User: The surface this minibinder covers is a patch of short helices and loops on an RES domain-containing protein from Alphaproteobacteria.

The target is: MRYTGLLYRALNPVYARDPMSGEGARRNGGRFNRPGRETLYTALAPDTAIREANQVGDLQPTTLVAYRADIGPLLDGRDSGLLAQYEFKPSMLADKGWRMKALLGEPVPTQELAETMIADGFAGLFVPSFVRGAGPDDVNLVLWQWDGMLELIDDDGRLSKPPQ

The starting binder, 76 residues long, is: SDDDDFAGRFIAFEAEDDDTELYVSLEKRKNGVFVMRIRIYNAKKDEEIYQEKEVKTEEEYEEALEELKELLKAMR

In silico complex, binder last:
Amino acid sequence: MRYTGLLYRALNPVYARDPMSGEGARRNGGRFNRPGRETLYTALAPDTAIREANQVGDLQPTTLVAYRADIGPLLDGRDSGLLAQYEFKPSMLADKGWRMKALLGEPVPTQELAETMIADGFAGLFVPSFVRGAGPDDVNLVLWQWDGMLELIDDDGRLSKPPQ
Amino acid sequence: SDDDDFAGRFIAFEAEDDDTELYVSLEKRKNGVFVMRIRIYNAKKDEEIYQEKEVKTEEEYEEALEELKELLKAMR
Repeated sequence: MRYTGLLYRALNPVYARDPMSGEGARRNGGRFNRPGRETLYTALAPDTAIREANQVGDLQPTTLVAYRADIGPLLDGRDSGLLAQYEFKPSMLADKGWRMKALLGEPVPTQELAETMIADGFAGLFVPSFVRGAGPDDVNLVLWQWDGMLELIDDDGRLSKPPQ
Repeated sequence: SDDDDFAGRFIAFEAEDDDTELYVSLEKRKNGVFVMRIRIYNAKKDEEIYQEKEVKTEEEYEEALEELKELLKAMR
């Protein structure tokens, strides 16, 4: 499938200086990427992106970034039939233990799923938001490839200005 | 550039499994030093470990993170 529309990220100010880069995810790993794989974690709505950024305790200020997308091929992780083809259940996407497994050097099933989907030629995956307060319309789009398919919206040049 | 990429990188995060909850936060002090706070709770044993570590550079943060990983492994 393909997505045409807006995407959003709430970024640490350092990473907001290069909002087309997945360097943070590449360094640290994420639920759907192993360390070493550049990845963008985006949301379909600004409220969703902000809620994602605020799920951890003493959060630091973030910058909201918007993109115009025309991107594919994508998988819909909200489709349980599609997930079943990957031997995956919807509840396994929401694994709360993924970060502890990663810290301990254990296999992370959601990261392994992502590697399989990437090897099958997919650029990204729709997933529900797993954060507290999320409703059924809170959807994230995890991107593994966006070259030529994603355009930053920077109408007033805020992202290109030097910090004061 | 007067920007310090480390100073702008925020690393507050949580992790958990069946037995363990981990909370990590980073607080910037007035002198430009960050304090990494680590709280580990073992729900099975009802035990808590709390640590603070001053981190001045990205290298010191990464070193502290590696020490945390080794501590977590040792607790298993």

How do they meet?

Advisor: The binder's N-terminal loop lies against target Asn12, Tyr15, Arg17 and Gln60. Its first strand runs past target Lys96, Arg99 and Met100, and its helix reaches target Arg27, Leu103 and Leu104. All structures and effects here are computed predictions, with no experimental confirmation. Each trial mutates the binder and is compared with the parent, the best design so far.

User: The first trial is R9V+E58D+K73R. Arg9 rests on target Tyr15, Glu58 pairs with target Arg27, and Lys73 lies against target Leu104. What happens?

Advisor: The predicted effect is negative. Val9 meets target Gln60 instead, Asp58 keeps the salt bridge, and Arg73 only grazes target Leu103 and Leu104. Lost packing may outweigh a new contact between binder Ala12 and target Val56.

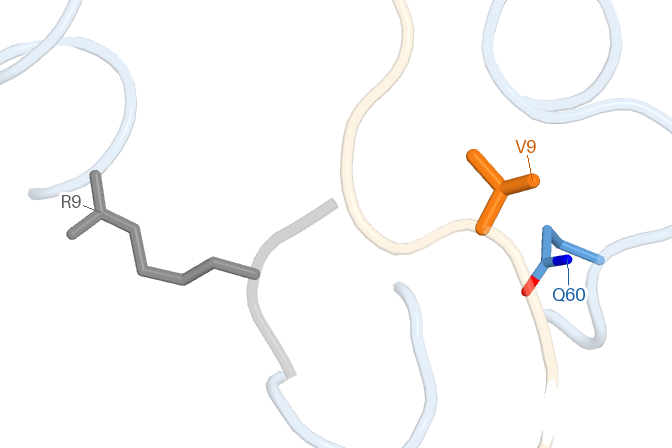
R9V near target Gln60, with the old binder overlaid on the new pose; the old side chain is gray, the new one orange and target residues blue. Throughout, dashed lines are the polar contacts of just the one model drawn; only those that persist from model to model count as bonds in the text.

User: What about G8Y? The backbone of Gly8 hydrogen-bonds to target Asn12.

Advisor: The modelled interface deteriorates sharply, and no reliable pose emerges. The loop, as it stands in this parent, may not accommodate a bulky ring.

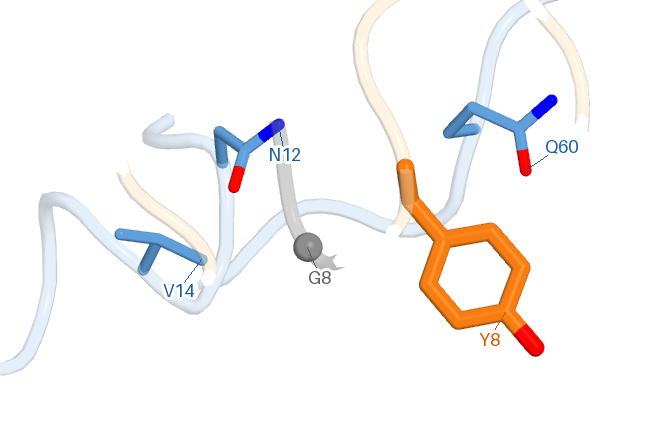
G8Y overlaid on the parent's pose, near target Asn12, Val14 and Gln60.

User: And F10P, where Phe10 leans on target Gln60?

Advisor: This is expected to help, and it becomes the parent. Pro10 only brushes target Asn28, but binder Ala7 and Gly8 gain backbone hydrogen bonds to target Arg27 and Asn28, respectively. Proline restricts the backbone and probably reshapes the loop, offsetting binder Leu72's lost contact with target Leu103.

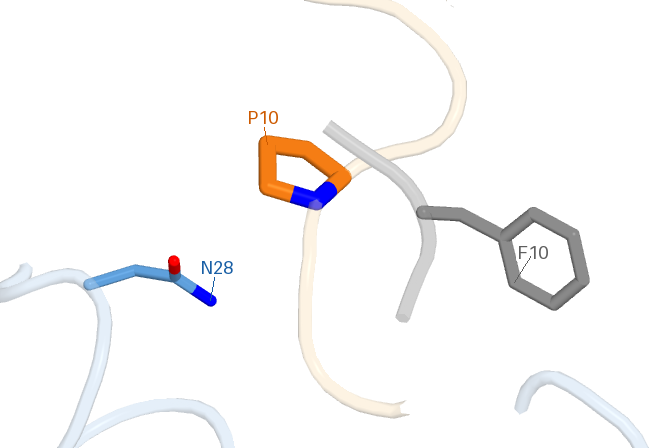
F10P beside target Asn28, with the old binder overlaid on the new pose.

User: In D17N+R76Q, Asp17 starts against target Met100 and Arg76 against target Leu104. How does the pair fare?

Advisor: The modelled interface improves, and both mutations carry forward. Both contacts persist, while binder Ile11 gains target Gln60 and binder Leu72 regains target Leu103. Neutral amides may suit this hydrophobic patch better than charges, though neither mutation is tested alone.

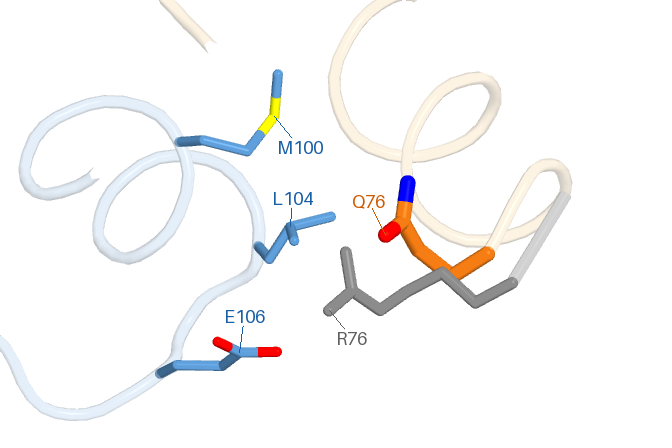
R76Q with target Met100, Leu104 and Glu106.

User: Ala12 is in only faint contact with target Val56. What does A12R do?

Advisor: It is predicted to be harmless but no improvement, so the parent stays. Arg12 lies against target Val56 and Asp58, while binder Ile11 loses target Gln60, possibly an even trade.

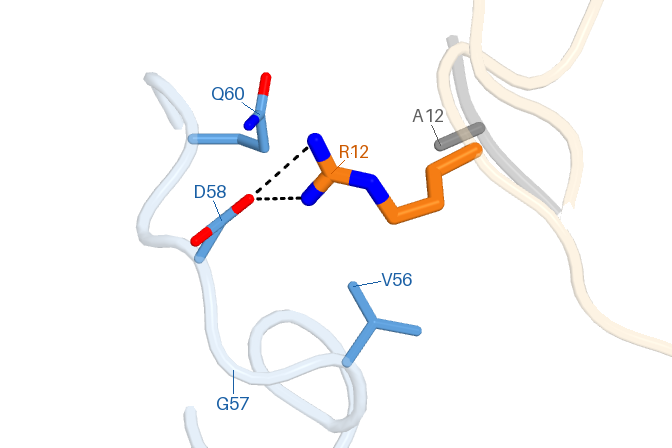
A12R with target Val56, Gly57, Asp58 and Gln60.

User: Next is D3E+A7R+G8Y. Asp3 has no stable partner, while the Ala7 and Gly8 backbones bond to target Arg27 and Asn28.

Advisor: This is expected to be a stronger binder and becomes the parent. Arg7 rests on target Val14 and makes a backbone hydrogen bond to target Tyr15. Tyr8 keeps the backbone bond at its position, hydrogen-bonds to target Asp18 and covers target Glu23 and Gly24. Glu3 merely skims target Val14 and Gln164. G8Y alone is predicted to harm the starting design, so Pro10 or the accompanying mutations may be what positions the ring favorably.

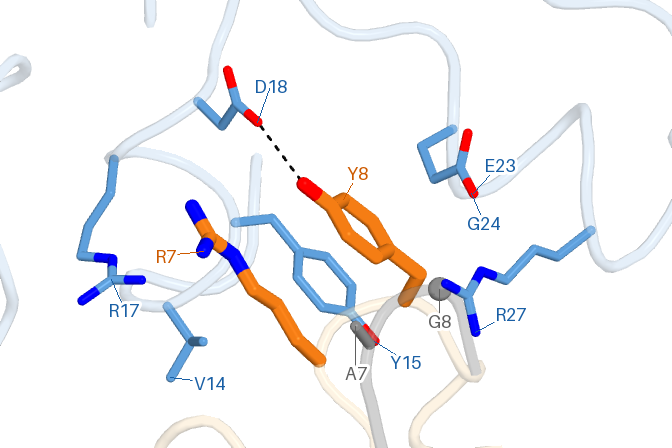
G8Y and A7R among target Val14, Tyr15, Asp18, Glu23 and Gly24.

User: What of E14D? Glu14 makes a backbone hydrogen bond to target Arg99.

Advisor: The predicted effect is neutral, leaving the parent in place. Asp14 keeps that bond, which presumably depends little on side-chain length.

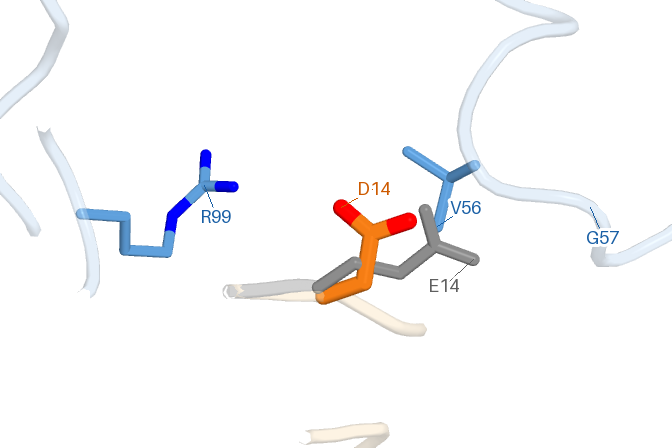
E14D with target Val56, Gly57 and Arg99.

User: Consider E3V+E16D+Q76Y. Glu3 skims target Val14 and Gln164, Glu16 contacts target Lys96, and Gln76 contacts target Leu104.

Advisor: Together they are expected to hurt badly. The binder has no dependable placement, so contacts cannot say which mutation is responsible.

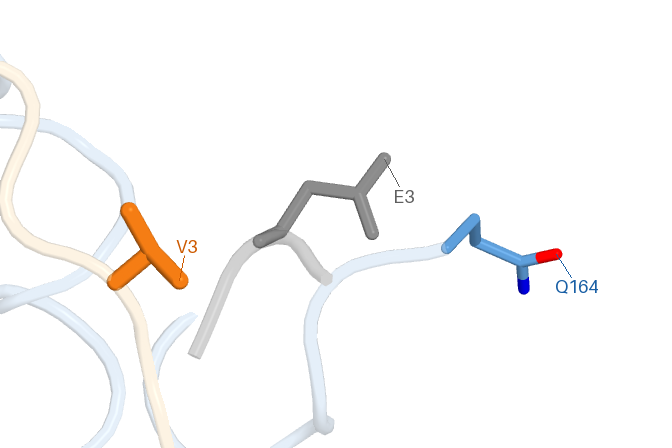
E3V overlaid on the parent's pose, near target Gln164.

User: And Y8F+A15K? Tyr8 engages target Asp18, Glu23, Gly24 and Asn28, and Ala15 sits against target Arg99 and Met100.

Advisor: The predicted effect is strongly negative, with no trustworthy pose. Phenylalanine lacks tyrosine's hydrogen-bonding hydroxyl, and lysine brings bulk and positive charge beside target Arg99. Either could matter.

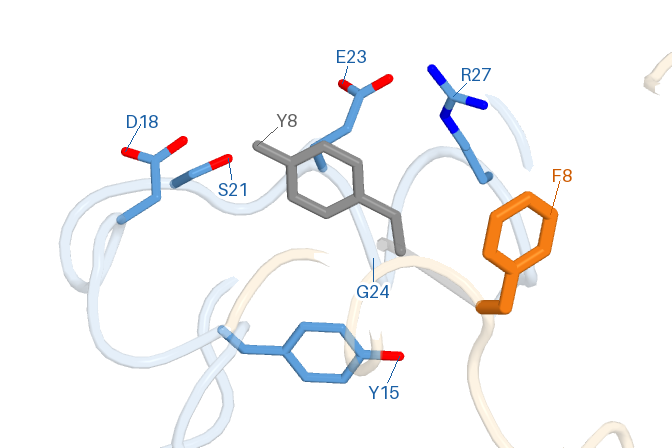
Y8F overlaid on the parent's pose, near target Asp18, Ser21, Glu23 and Gly24.

User: Asn17 touches target Met100. What follows from N17Q?

Advisor: A much weaker binder is expected. Gln17 keeps that contact and hydrogen-bonds to target Lys101, and binder Glu16 gains backbone bonds to target Lys96 and Gly97. However, the pose shifts, and binder Tyr8 loses target Glu23, Gly24 and Asn28. One extra methylene seems to buy local contacts at the loop's expense.

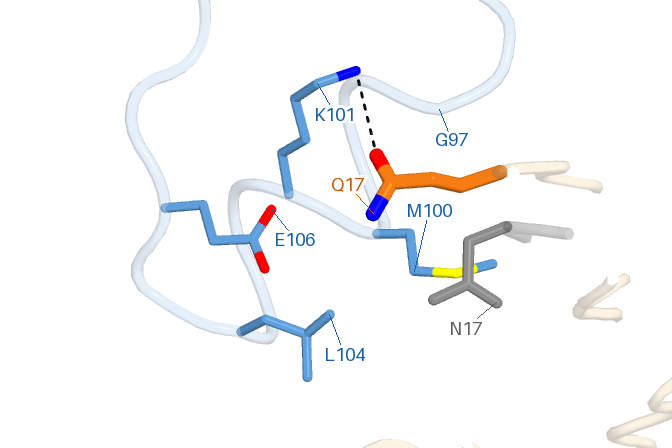
N17Q with target Gly97, Met100 and Lys101.

User: How about A15K+K69R? Ala15 meets target Arg99 and Met100, and Lys69 lies on target Leu103.

Advisor: The pair is predicted to be very harmful, leaving the pose uncertain. Both trials containing A15K end this way, which suggests that lysine fits poorly there, although neither isolates it.

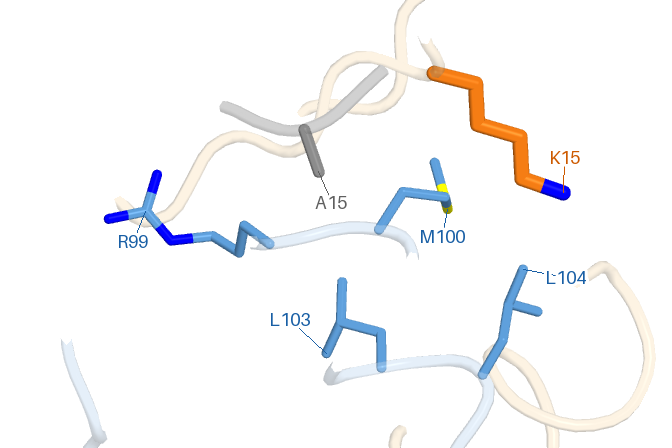
A15K overlaid on the parent's pose, near target Arg99, Met100, Leu103 and Leu104.

User: Take D4W+I11Q+N17I. Asp4 forms a salt bridge with target Arg17, Ile11 touches target Asn12 and Gln60, and Asn17 touches target Met100.

Advisor: The modelled interface deteriorates greatly. Trp4 finds no lasting partner, Gln11 keeps only target Gln60, and Ile17 spreads over target Gly97, Met100 and Lys101. Despite gains such as a salt bridge to target Arg132, binder Glu14 and Ala15 lose their contacts with target Arg99. The rearranged strand contacts and the loop's lost charge pair may both contribute.

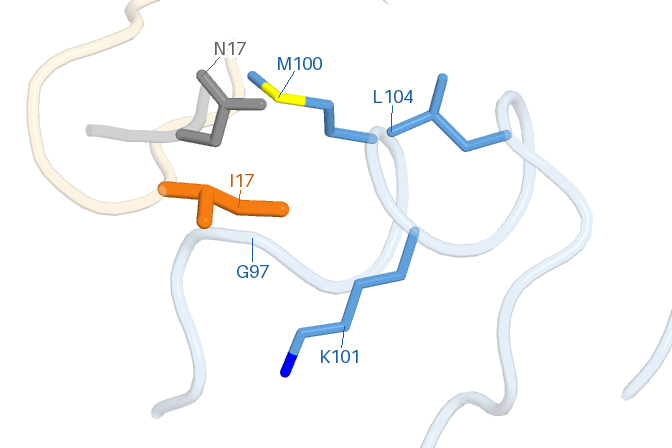
N17I with target Gly97, Met100, Lys101 and Leu104.

User: What about R7W+F13L+E16P? Arg7 engages target Val14 and Tyr15, Phe13 rests on target Arg99, and Glu16 on target Lys96.

Advisor: This is expected to hurt severely, and no credible pose results. Proline may disrupt the strand, and leucine lacks a flat face for arginine, but the causes cannot be separated.

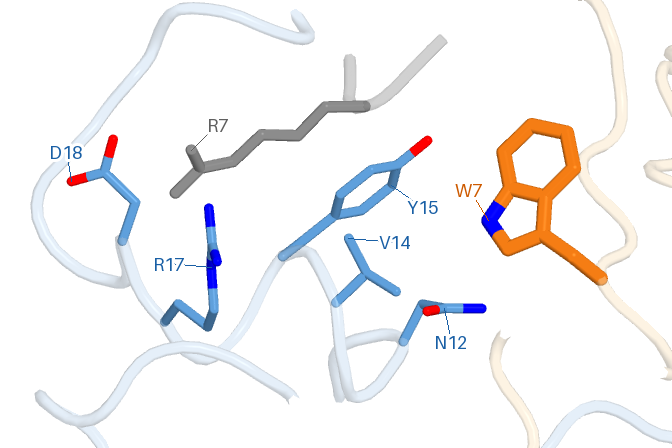
R7W overlaid on the parent's pose, near target Val14, Tyr15 and Arg17.

User: And R7W alone, starting from the same contacts with target Val14 and Tyr15?

Advisor: The predicted effect is negative. Trp7 makes no consistent contact, and binder Tyr8 loses target Glu23, Gly24 and Asn28. Arg7 therefore appears to help seat its neighbor.

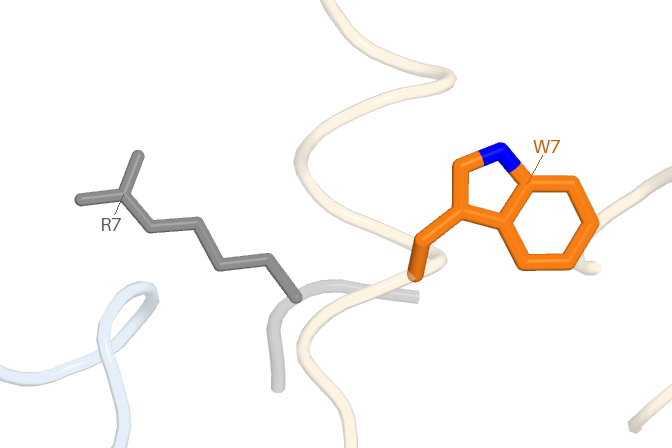
R7W with the old binder overlaid on the new pose and no target residue near enough to draw.

User: In I11Q+I49V+K69R, Ile11 starts on target Asn12 and Gln60, Ile49 in the fourth strand has no regular target partner, and Lys69 meets target Leu103. What changes?

Advisor: The modelled interface is about as good as before, and the parent stays. Gln11 hydrogen-bonds to target Asn12, Val49 remains unengaged, and Arg69 keeps target Leu103. This tolerance points suspicion toward the mutations that accompany I11Q and K69R in the earlier trials.

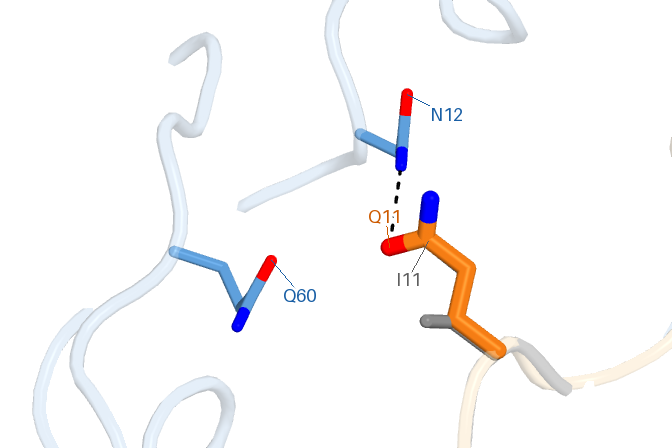
I11Q with target Asn12 and Gln60.

User: Asp4 pairs with target Arg17. Does D4E matter?

Advisor: It is predicted to be harmless, though it is not carried forward. Glu4 only grazes that arginine, suggesting that the salt bridge is dispensable.

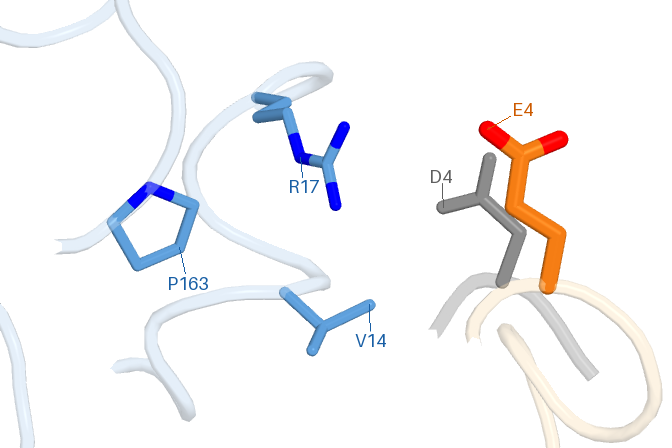
D4E with target Val14, Arg17 and Pro163.

User: Next is R7Q+N17L, with Arg7 on target Val14 and Tyr15 and Asn17 on target Met100.

Advisor: This is expected to be a far weaker binder. Gln7 scarcely reaches target Tyr15, and binder Arg9 loses its backbone bond to that residue. Leu17 adds target Lys101, as glutamine and isoleucine do. A loosened loop, a poor fit at binder position 17, or both could explain it.

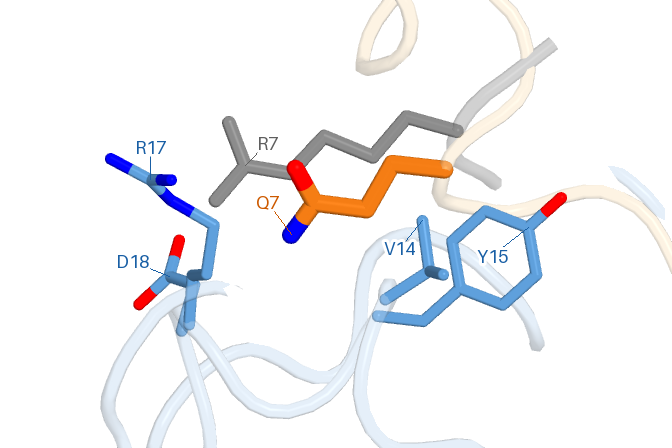
R7Q with target Val14, Tyr15, Arg17 and Asp18.

User: How does F13Q+Q76L fare? Phe13 lies against target Arg99, and Gln76 against target Leu104.

Advisor: It is predicted to be highly harmful, with no reliable placement. Both trials replacing Phe13 fare badly, consistent with useful packing of its ring against arginine, but each includes other mutations.

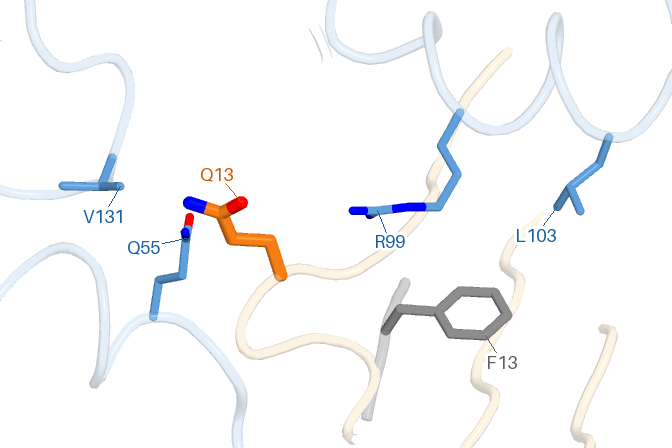
F13Q overlaid on the parent's pose, near target Gln55, Arg99, Leu103 and Val131.

User: And D4T+Y23R+K69P? Asp4 pairs with target Arg17, Tyr23 in the second strand hydrogen-bonds to target Asp58, and Lys69 contacts target Leu103.

Advisor: The modelled interface deteriorates. Thr4 loses the salt bridge, and Arg23 gives up the hydrogen bond and just brushes target Val56. Pro69 keeps its contact but may strain the helix, so any of the three could contribute.

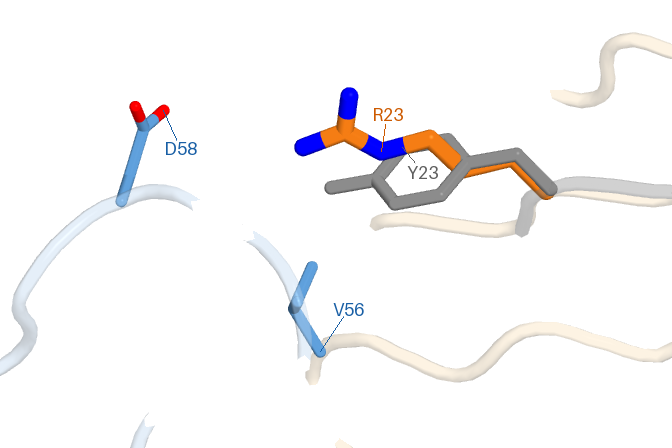
Y23R with target Val56 and Asp58.

User: Which design comes out best overall?

Advisor: The one carrying D3E+A7R+G8Y+F10P+D17N+R76Q, which has a confidently modelled interface and is expected to be a much stronger binder than the start.

Its sequence is: SDEDDFRYRPIAFEAENDDTELYVSLEKRKNGVFVMRIRIYNAKKDEEIYQEKEVKTEEEYEEALEELKELLKAMQ

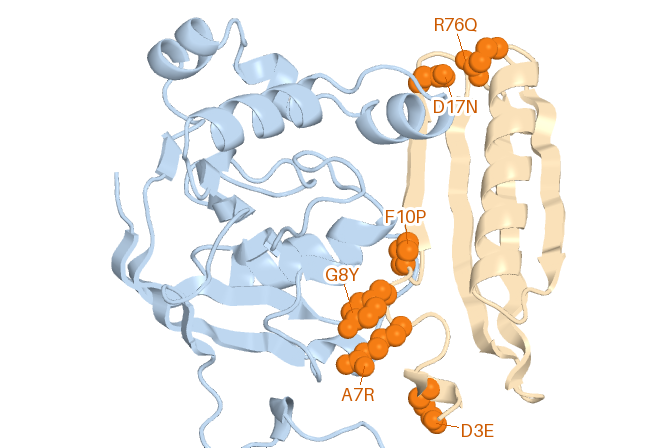
The final complex, with the target pale blue, the binder pale orange and side chains that differ from the start as orange spheres.

User: What does this target want from a binder?

Advisor: The predictions favor holding two regions at once. In the binder's loop, they favor Pro10, apparently for shape, Arg7 against target Val14 and Tyr15, and Tyr8, whose ring and hydroxyl suit target Glu23, Gly24 and Asp18. Binder Arg9 adds hydrogen bonds to target Tyr15 and Asn28.

Around target Arg99 and Met100, they favor a binder strand with aromatic Phe13, small Ala15 and the short amide of Asn17. Binder Lys69, Leu72, Lys73 and Gln76 offer aliphatic stretches to target Leu103 and Leu104. Many of these preferences rest on combined mutations and remain inferences.

The predictions tolerate either acid at binder positions 4 and 14. They argue against tryptophan at 7 and glutamine at 17 and, less directly, against lysine at 15, branched hydrophobic residues at 17 and losing the ring at 13. Extra contacts in one region are not favored when they come with an unseated loop in the other.